How can a small helical protein grip a surface of β-strands and loops where greasy side chains lie among charges of both signs? It has to cover the nonpolar groups without stranding a charge or a backbone hydrogen-bonding group. The surface here belongs to a PhiE125 gp8 family phage protein from Aureimonas, and the binder is a 65-residue minibinder.

Target sequence: MIWIELDKTSVEPVSLAEAKTFLRLDRDDEDALVATCLKAARQAVEAETGLVLTERRVRIAFEPDPASAVLAIRRRPIRSVLEAIGFDERGTAAPLDPASFRLEAQPFGAHLILPPGLAGRAPNGVEVEVRAGQRAEDVPEALKLAILRLAAAAFETRGTVGPALQPAFMPPLARALIAPFRAPRL

Starting binder: SLEKFFKRMKRAVKEADMTKEEILEIFEESFEEEMIDDEDLDLDDEEDYEKFLAIFEEFLEFLDQ

The predicted pose of the binder on its target:
Amino acid sequence: MIWIELDKTSVEPVSLAEAKTFLRLDRDDEDALVATCLKAARQAVEAETGLVLTERRVRIAFEPDPASAVLAIRRRPIRSVLEAIGFDERGTAAPLDPASFRLEAQPFGAHLILPPGLAGRAPNGVEVEVRAGQRAEDVPEALKLAILRLAAAAFETRGTVGPALQPAFMPPLARALIAPFRAPRL
Amino acid sequence: SLEKFFKRMKRAVKEADMTKEEILEIFEESFEEEMIDDEDLDLDDEEDYEKFLAIFEEFLEFLDQ
Repeated sequence: MIWIELDKTSVEPVSLAEAKTFLRLDRDDEDALVATCLKAARQAVEAETGLVLTERRVRIAFEPDPASAVLAIRRRPIRSVLEAIGFDERGTAAPLDPASFRLEAQPFGAHLILPPGLAGRAPNGVEVEVRAGQRAEDVPEALKLAILRLAAAAFETRGTVGPALQPAFMPPLARALIAPFRAPRL
Repeated sequence: SLEKFFKRMKRAVKEADMTKEEILEIFEESFEEEMIDDEDLDLDDEEDYEKFLAIFEEFLEFLDQ
């Protein structure tokens, strides 16, 4: 499946003010860099856990499998189906009823339960818009602290977050905070 | 098929104001999930990652059509 986030701006689970306090910064001249590090750190935690840590609209594009009644989604939580579009044999878009789709929570993701006959009606694919993500108050404190530690590590190297955010190179304390939330690899 | 994947990817990213880097991230994640077995690639292998990047450049050309 294809996962496209439709919201360009969102409230980060860790605020700029919280990050500056953690870094002991009392100036504003590096605010853009700190904000970049926070965003990158959140994205790295999301990649390791499959948790969506800000509320956002997401476009999910997939080709329905006639042998399967569900689409398995490796991200969580998926809160609601907002819109759905099917593409017919000619590639023409037609609206689908969002209420005909069901969501079922899974331990490390979700199942999107498809309406009967979807593959026959939309042979050229389906696009579903969903509301996904944790509310800010529901983000685990351990993950907020992991974000802070990752952002601080990246900030100390002046925005070089790539190596620090890879699983093998992640700081040990940040890895320990994330570990309880990591999806098992099959 | 790769052609169907390109068409679905192009349609899905349409009207999104994305950088090449943002498109690559989405493409790589989706390709690994949907196309990796069909293309017989290991994206952790350096040589196979270069083959993947060549496929991505083909997709960028497809976007411009």

All complexes are computer models, and every binding outcome is a prediction drawn from them, not a measurement. Each trial makes substitutions in the template, meaning the best binder so far.

## Trial 1

Q: What follows from p.Met9Glu + p.Glu22Ala + p.Glu33Arg, spanning helices 1 and 2?

A: Predicted binding is greatly reduced, and the model cannot place the variant reliably. In the template, Met9 rests on target Ile2, Glu22 pairs with target Lys8, and Glu33 hydrogen-bonds to the target's Met1 backbone. Charging a nonpolar contact, deleting a salt bridge or reversing a charge could each be responsible.

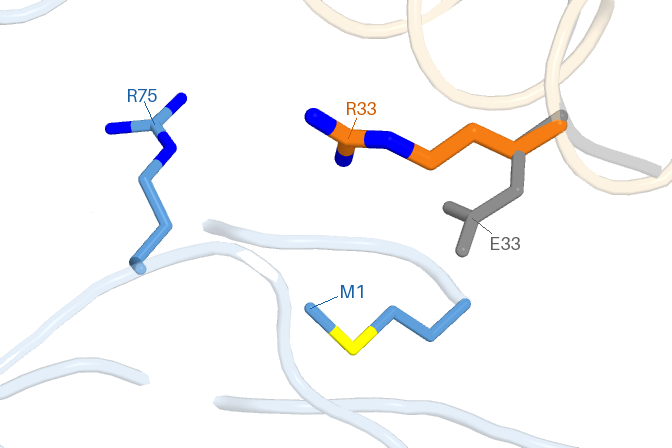
Position 33 in p.Glu33Arg, overlaid on the template's pose, with the old side chain gray, the new one orange, and target Met1 and Arg75 blue. Dashes in these pictures mark polar contacts in a single prediction; the text goes by what most predictions agree on, which may be fewer bonds.

## Trial 2

Q: How does helix 1 respond to p.Met9Arg + p.Ala12Arg?

A: The variant is a far poorer predicted binder, with no dependable docking position. Both original residues lie against target Ile2, and Ala12's backbone bonds to target Arg59. Two long cations probably suit this nonpolar spot badly.

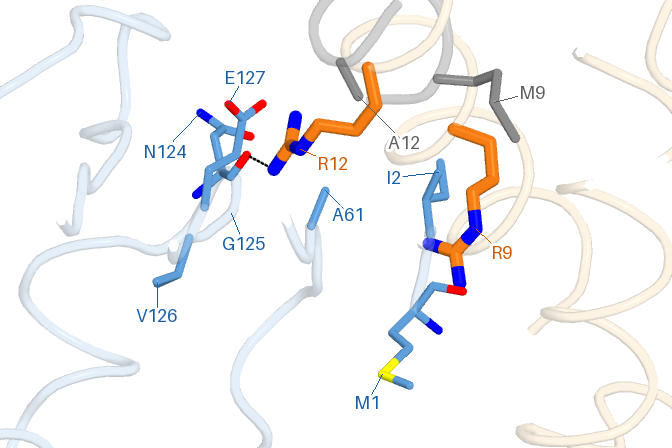
Substitutions p.Met9Arg + p.Ala12Arg near target Ile2, Ala61 and Glu127.

## Trial 3

Q: What about p.Ala12Arg + p.Glu29Thr, one in each of those helices?

A: This pair is predicted to be very harmful, and its placement is uncertain. Arginine may crowd the space that Ala12 occupies beside target Ile2, while threonine cannot reproduce Glu29's salt bridge to target Arg75. Their separate costs are unknown.

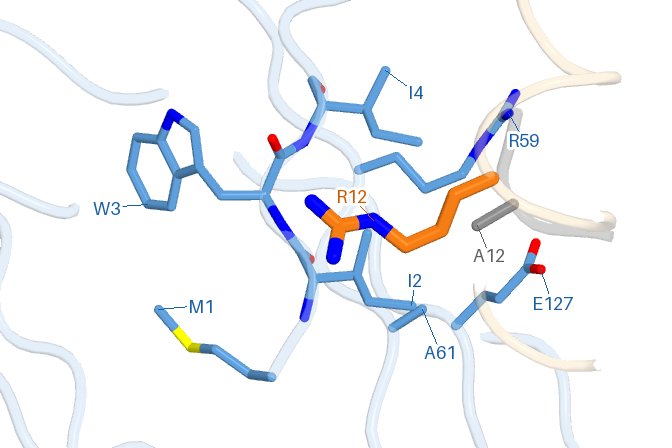
Substitution p.Ala12Arg, overlaid on the template's pose, near target Ile2, Ile4 and Arg59.

## Trial 4

Q: What does p.Met9Arg + p.Ile26Arg do across helices 1 and 2?

A: A much weaker binder is expected, and no reliable complex emerges. Met9 and Ile26 cover target Ile2 and Ile4, respectively. Burying charge against these isoleucines would mean shedding water with little compensation, a plausible explanation.

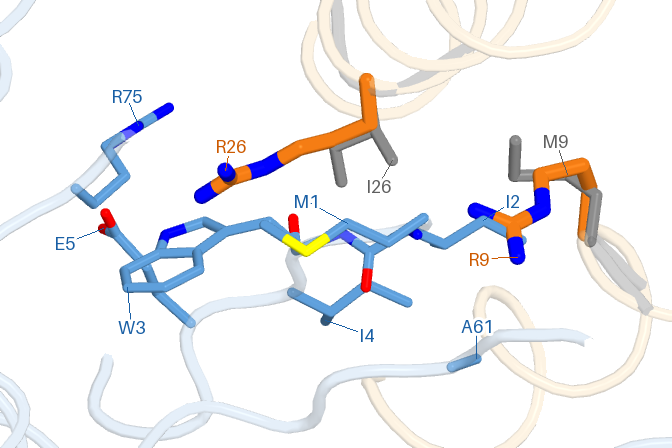
Substitutions p.Met9Arg + p.Ile26Arg, overlaid on the template's pose, near target Ile2, Ile4 and Arg75.

## Trial 5

Q: How do two amides in helix 1, p.Lys4Gln + p.Val13Asn, fare?

A: The variant scores below the template in predicted binding. Gln4 only grazes target Glu63, losing lysine's salt bridge, although binder Arg8 takes up that pairing and binder Glu15 pairs with target Arg59. Asn13 still meets target Ile4, but is more polar than valine, and binder Ile26 loses its hold there. Poorer nonpolar cover may outweigh the new ion pairs.

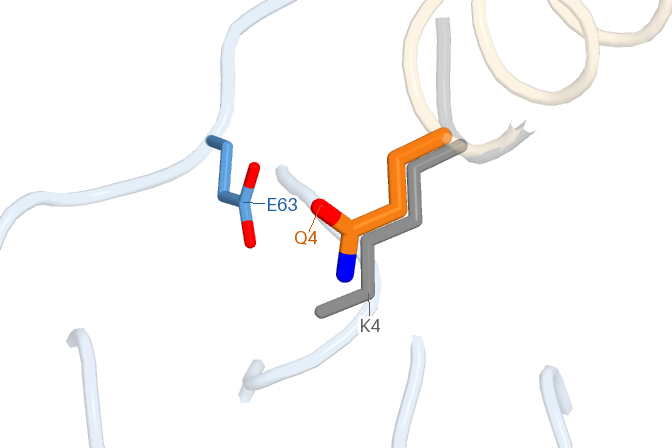
Substitution p.Lys4Gln beside target Glu63.

## Trial 6

Q: What comes of p.Lys4Arg + p.Ile23Leu, in helices 1 and 2?

A: Predicted binding is improved, and this becomes the template. Arg4 keeps the salt bridge to target Glu63, and its guanidinium, richer in donors than lysine's amine, adds hydrogen bonds to target Asn124 and the Pro123 backbone. Binder Arg8 also pairs with Glu63 while leaving target Phe62. Position 23 has no lasting target contact before or after, but the two substitutions are not tested separately.

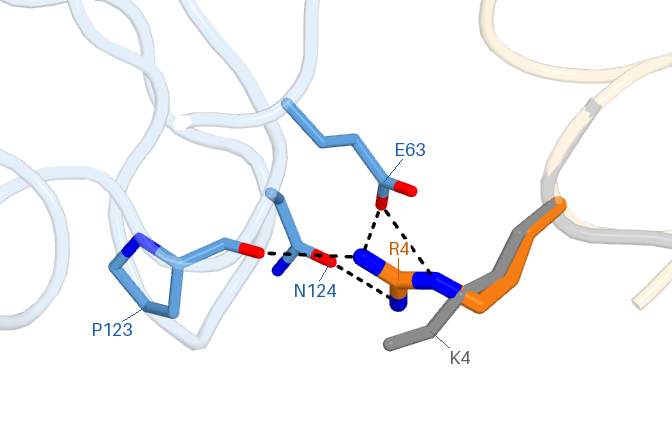
Substitution p.Lys4Arg with target Glu63, Pro123 and Asn124.

## Trial 7

Q: What is the effect of p.Arg8Trp + p.Glu29Pro, both within helices?

A: The variant scores far below the template, without a trustworthy predicted pose. Neither replacement can form the original salt bridges, from Arg8 to target Glu63 and from Glu29 to target Arg75. Proline may also disturb helix 2, since it lacks a backbone NH.

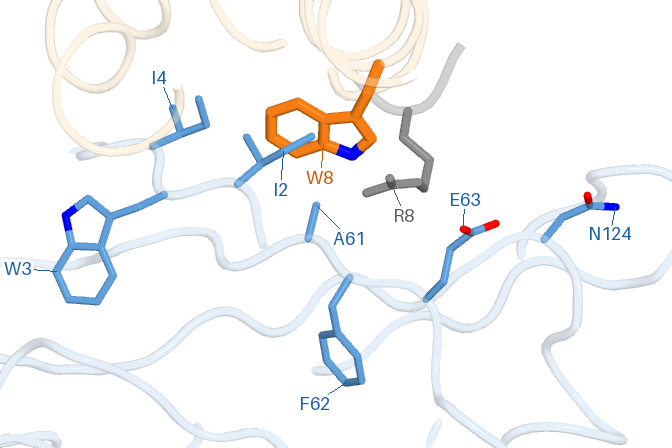
Substitution p.Arg8Trp, overlaid on the template's pose, near target Ile2, Phe62 and Glu63.

## Trial 8

Q: How does p.Arg8Tyr + p.Arg11Lys compare in helix 1?

A: Predicted binding is sharply reduced, and the docking is unresolved. Tyrosine removes Arg8's charge beside target Glu63. Arg11 normally lies against target Phe87, bonds to the Asn124 backbone and pairs with Glu127. Lysine keeps the charge but may not manage all three jobs.

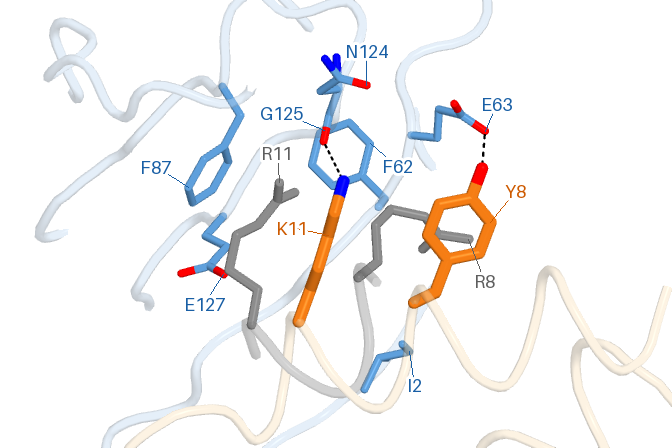
Substitutions p.Arg8Tyr + p.Arg11Lys near target Glu63, Phe87, Asn124 and Glu127.

## Trial 9

Q: What happens with p.Arg11Asn + p.Ser30Tyr, in helices 1 and 2?

A: This is a much poorer predicted binder. Asn11 keeps contact with target Phe87 but loses the bonds to Asn124 and Glu127. Tyr30 extends serine's contact with target Ile2 to Met1 and the Trp3 backbone, and binder residues 12 and 14 gain backbone hydrogen bonds. However, binder Glu29 releases target Arg75, and binder Glu33 releases target Met1. The new contacts apparently cannot repay these losses.

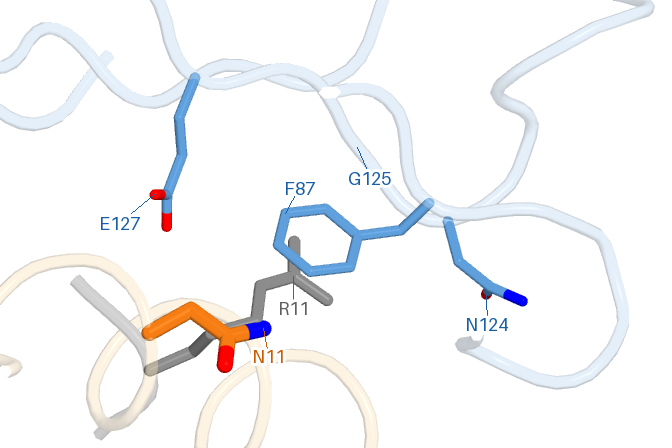
Substitution p.Arg11Asn with target Phe87, Asn124 and Glu127.

## Trial 10

Q: Where does p.Arg11Asp + p.Met18Tyr, in helix 1 and the following loop, leave the design?

A: It is expected to be a weaker binder. Asp11 retains only the Phe87 contact and puts negative charge near target Glu127, and binder Glu33 loses its bond to target Met1. Tyr18 settles against target Ile4, which methionine only brushed, and binder Phe5 reaches target Ile2. That extra packing may soften the loss.

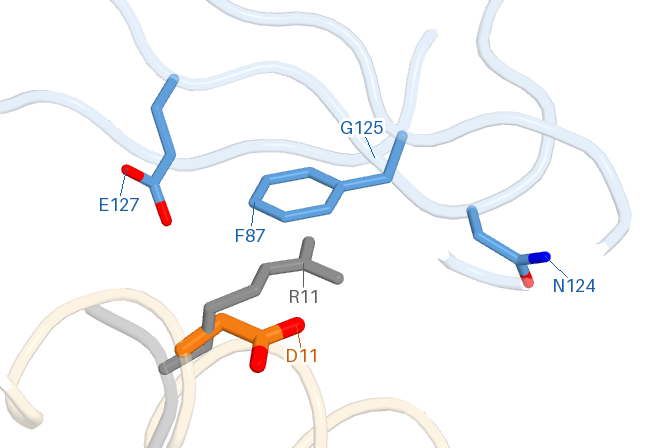
Substitution p.Arg11Asp with target Phe87, Asn124 and Glu127.

## Trial 11

Q: What results from p.Ala16Val + p.Glu33Asp, in the loop and helix 2?

A: The variant is a better predicted binder and takes over as template. Valine's larger, branched side chain rests on target Ile4, which alanine scarcely reached. The shorter Asp33 keeps the bond to the target's Met1 backbone and adds a salt bridge to Arg74. Binder Phe5 also meets target Ile2. Either substitution, or both, could account for the gain.

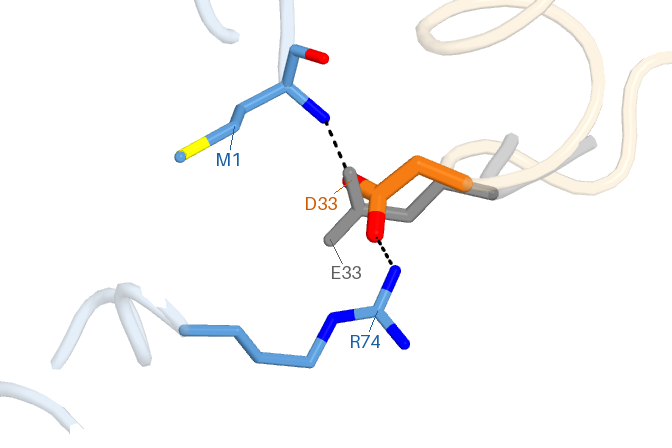
Substitution p.Glu33Asp with target Met1 and Arg74.

## Trial 12

Q: At the same positions, what does p.Val16Thr + p.Asp33Tyr do?

A: The pair is predicted to be harmful. Threonine swaps a methyl for a hydroxyl and makes only glancing contact with target Ile4 and Arg59. Tyr33 lies against target Met1 and Arg74 and bonds to the Ala72 backbone, but gives up both of aspartate's polar links. This suggests a preference for nonpolar character at 16, negative charge at 33, or both.

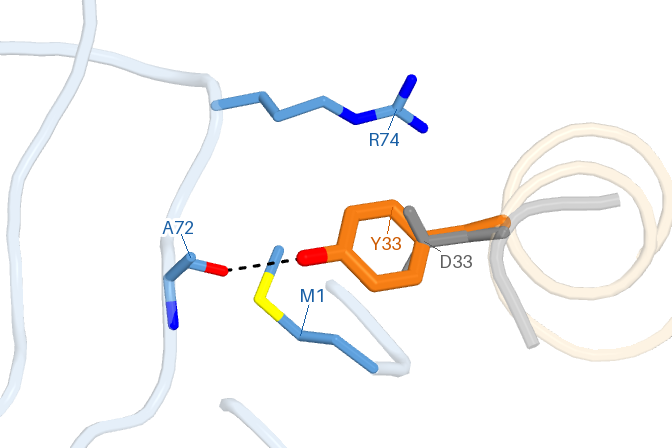
Substitution p.Asp33Tyr with target Met1, Ala72 and Arg74.

## Trial 13

Q: How does p.Arg4Lys + p.Glu58Lys, in helices 1 and 3, compare?

A: Predicted binding is essentially unchanged, and the template stays. Lys4 keeps the salt bridge to target Glu63 but drops the bonds to Pro123 and Asn124. Neither residue at 58 holds a target contact. Charge at 4 may therefore matter more than arginine's extra bonds, which cautions against crediting them for trial 6.

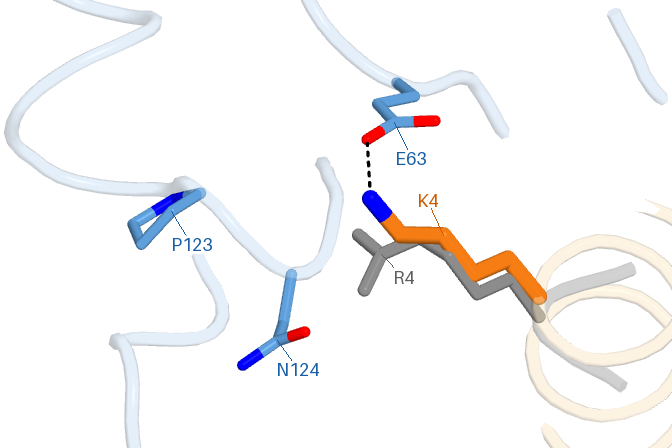
Substitution p.Arg4Lys with target Glu63, Pro123 and Asn124.

## Trial 14

Q: What follows from p.Asp17Pro + p.Ile26Val + p.Glu39Met, in the loop and helix 2?

A: The trio is predicted to be helpful and is carried forward. Pro17 preserves the backbone hydrogen bond to target Lys8 and may stiffen the loop. Val26 sits against target Ile4, where isoleucine had only marginal contact, and binder Met18 joins it. Position 39 stays clear of any persistent contact. Snugger packing around Ile4 is a plausible cause, though no substitution is isolated.

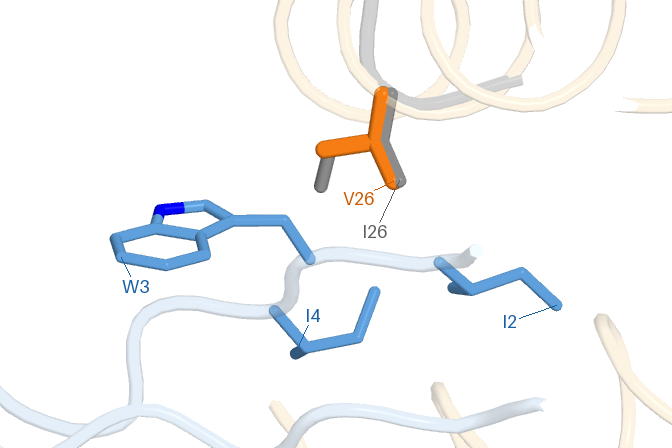
Substitution p.Ile26Val with target Ile2, Trp3 and Ile4.

## Trial 15

Q: What does p.Arg11Gln + p.Glu29Arg do in helices 1 and 2?

A: Predicted binding is reduced. Gln11 still touches target Phe87 but loses Asn124 and Glu127. Arg29 bonds to the target's Trp3 backbone, forfeiting the salt bridge to Arg75. Target Ile2 exchanges binder Phe5 for Ala12, and binder Lys14 gains a backbone bond to target Arg59. The lost ion pairs probably dominate.

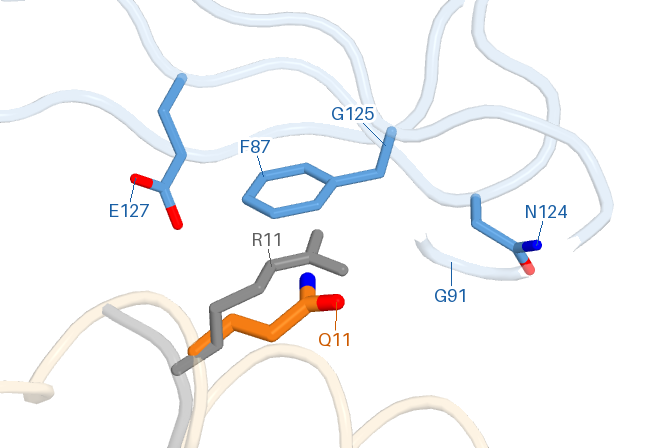
Substitution p.Arg11Gln with target Phe87, Asn124 and Glu127.

## What the target wants

The best design comes from trial 14 and carries p.Lys4Arg + p.Ala16Val + p.Asp17Pro + p.Ile23Leu + p.Ile26Val + p.Glu33Asp + p.Glu39Met. It is a far better predicted binder than the starting design, with a confidently modeled interface.

Final binder: SLERFFKRMKRAVKEVPMTKEELLEVFEESFEDEMIDDMDLDLDDEEDYEKFLAIFEEFLEFLDQ

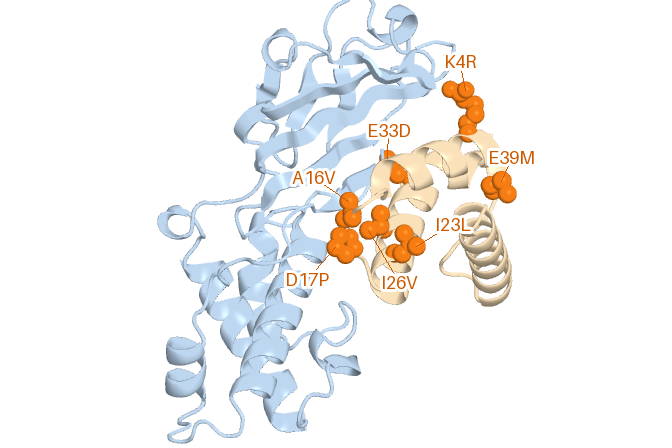
The final complex, with the target pale blue, the binder pale orange, and side chains that differ from the start as orange spheres.

The predictions favor nonpolar cover for the target's two strand isoleucines: binder Phe5 and Met9 on Ile2, and Val13, Val16, Met18 and Val26 on Ile4, with small residues at 12 and 30.

Around that core, they favor complementary charges. Binder positions 4 and 8 suit cations near target Glu63, and arginine or lysine appears to serve at 4. Position 11 suits arginine, which engages target Phe87, Asn124 and Glu127 together; every variant replacing it is a poorer predicted binder. Binder Glu22, Glu29 and Asp33 meet target Lys8, Arg75 and Arg74, respectively, while Asp33 and Glu34 hold the Met1 backbone.

The predictions disfavor charged or polar groups on the isoleucine patch, and aromatics in place of salt-bridging residues. Because substitutions always come in groups, these preferences are inferences from the overall pattern.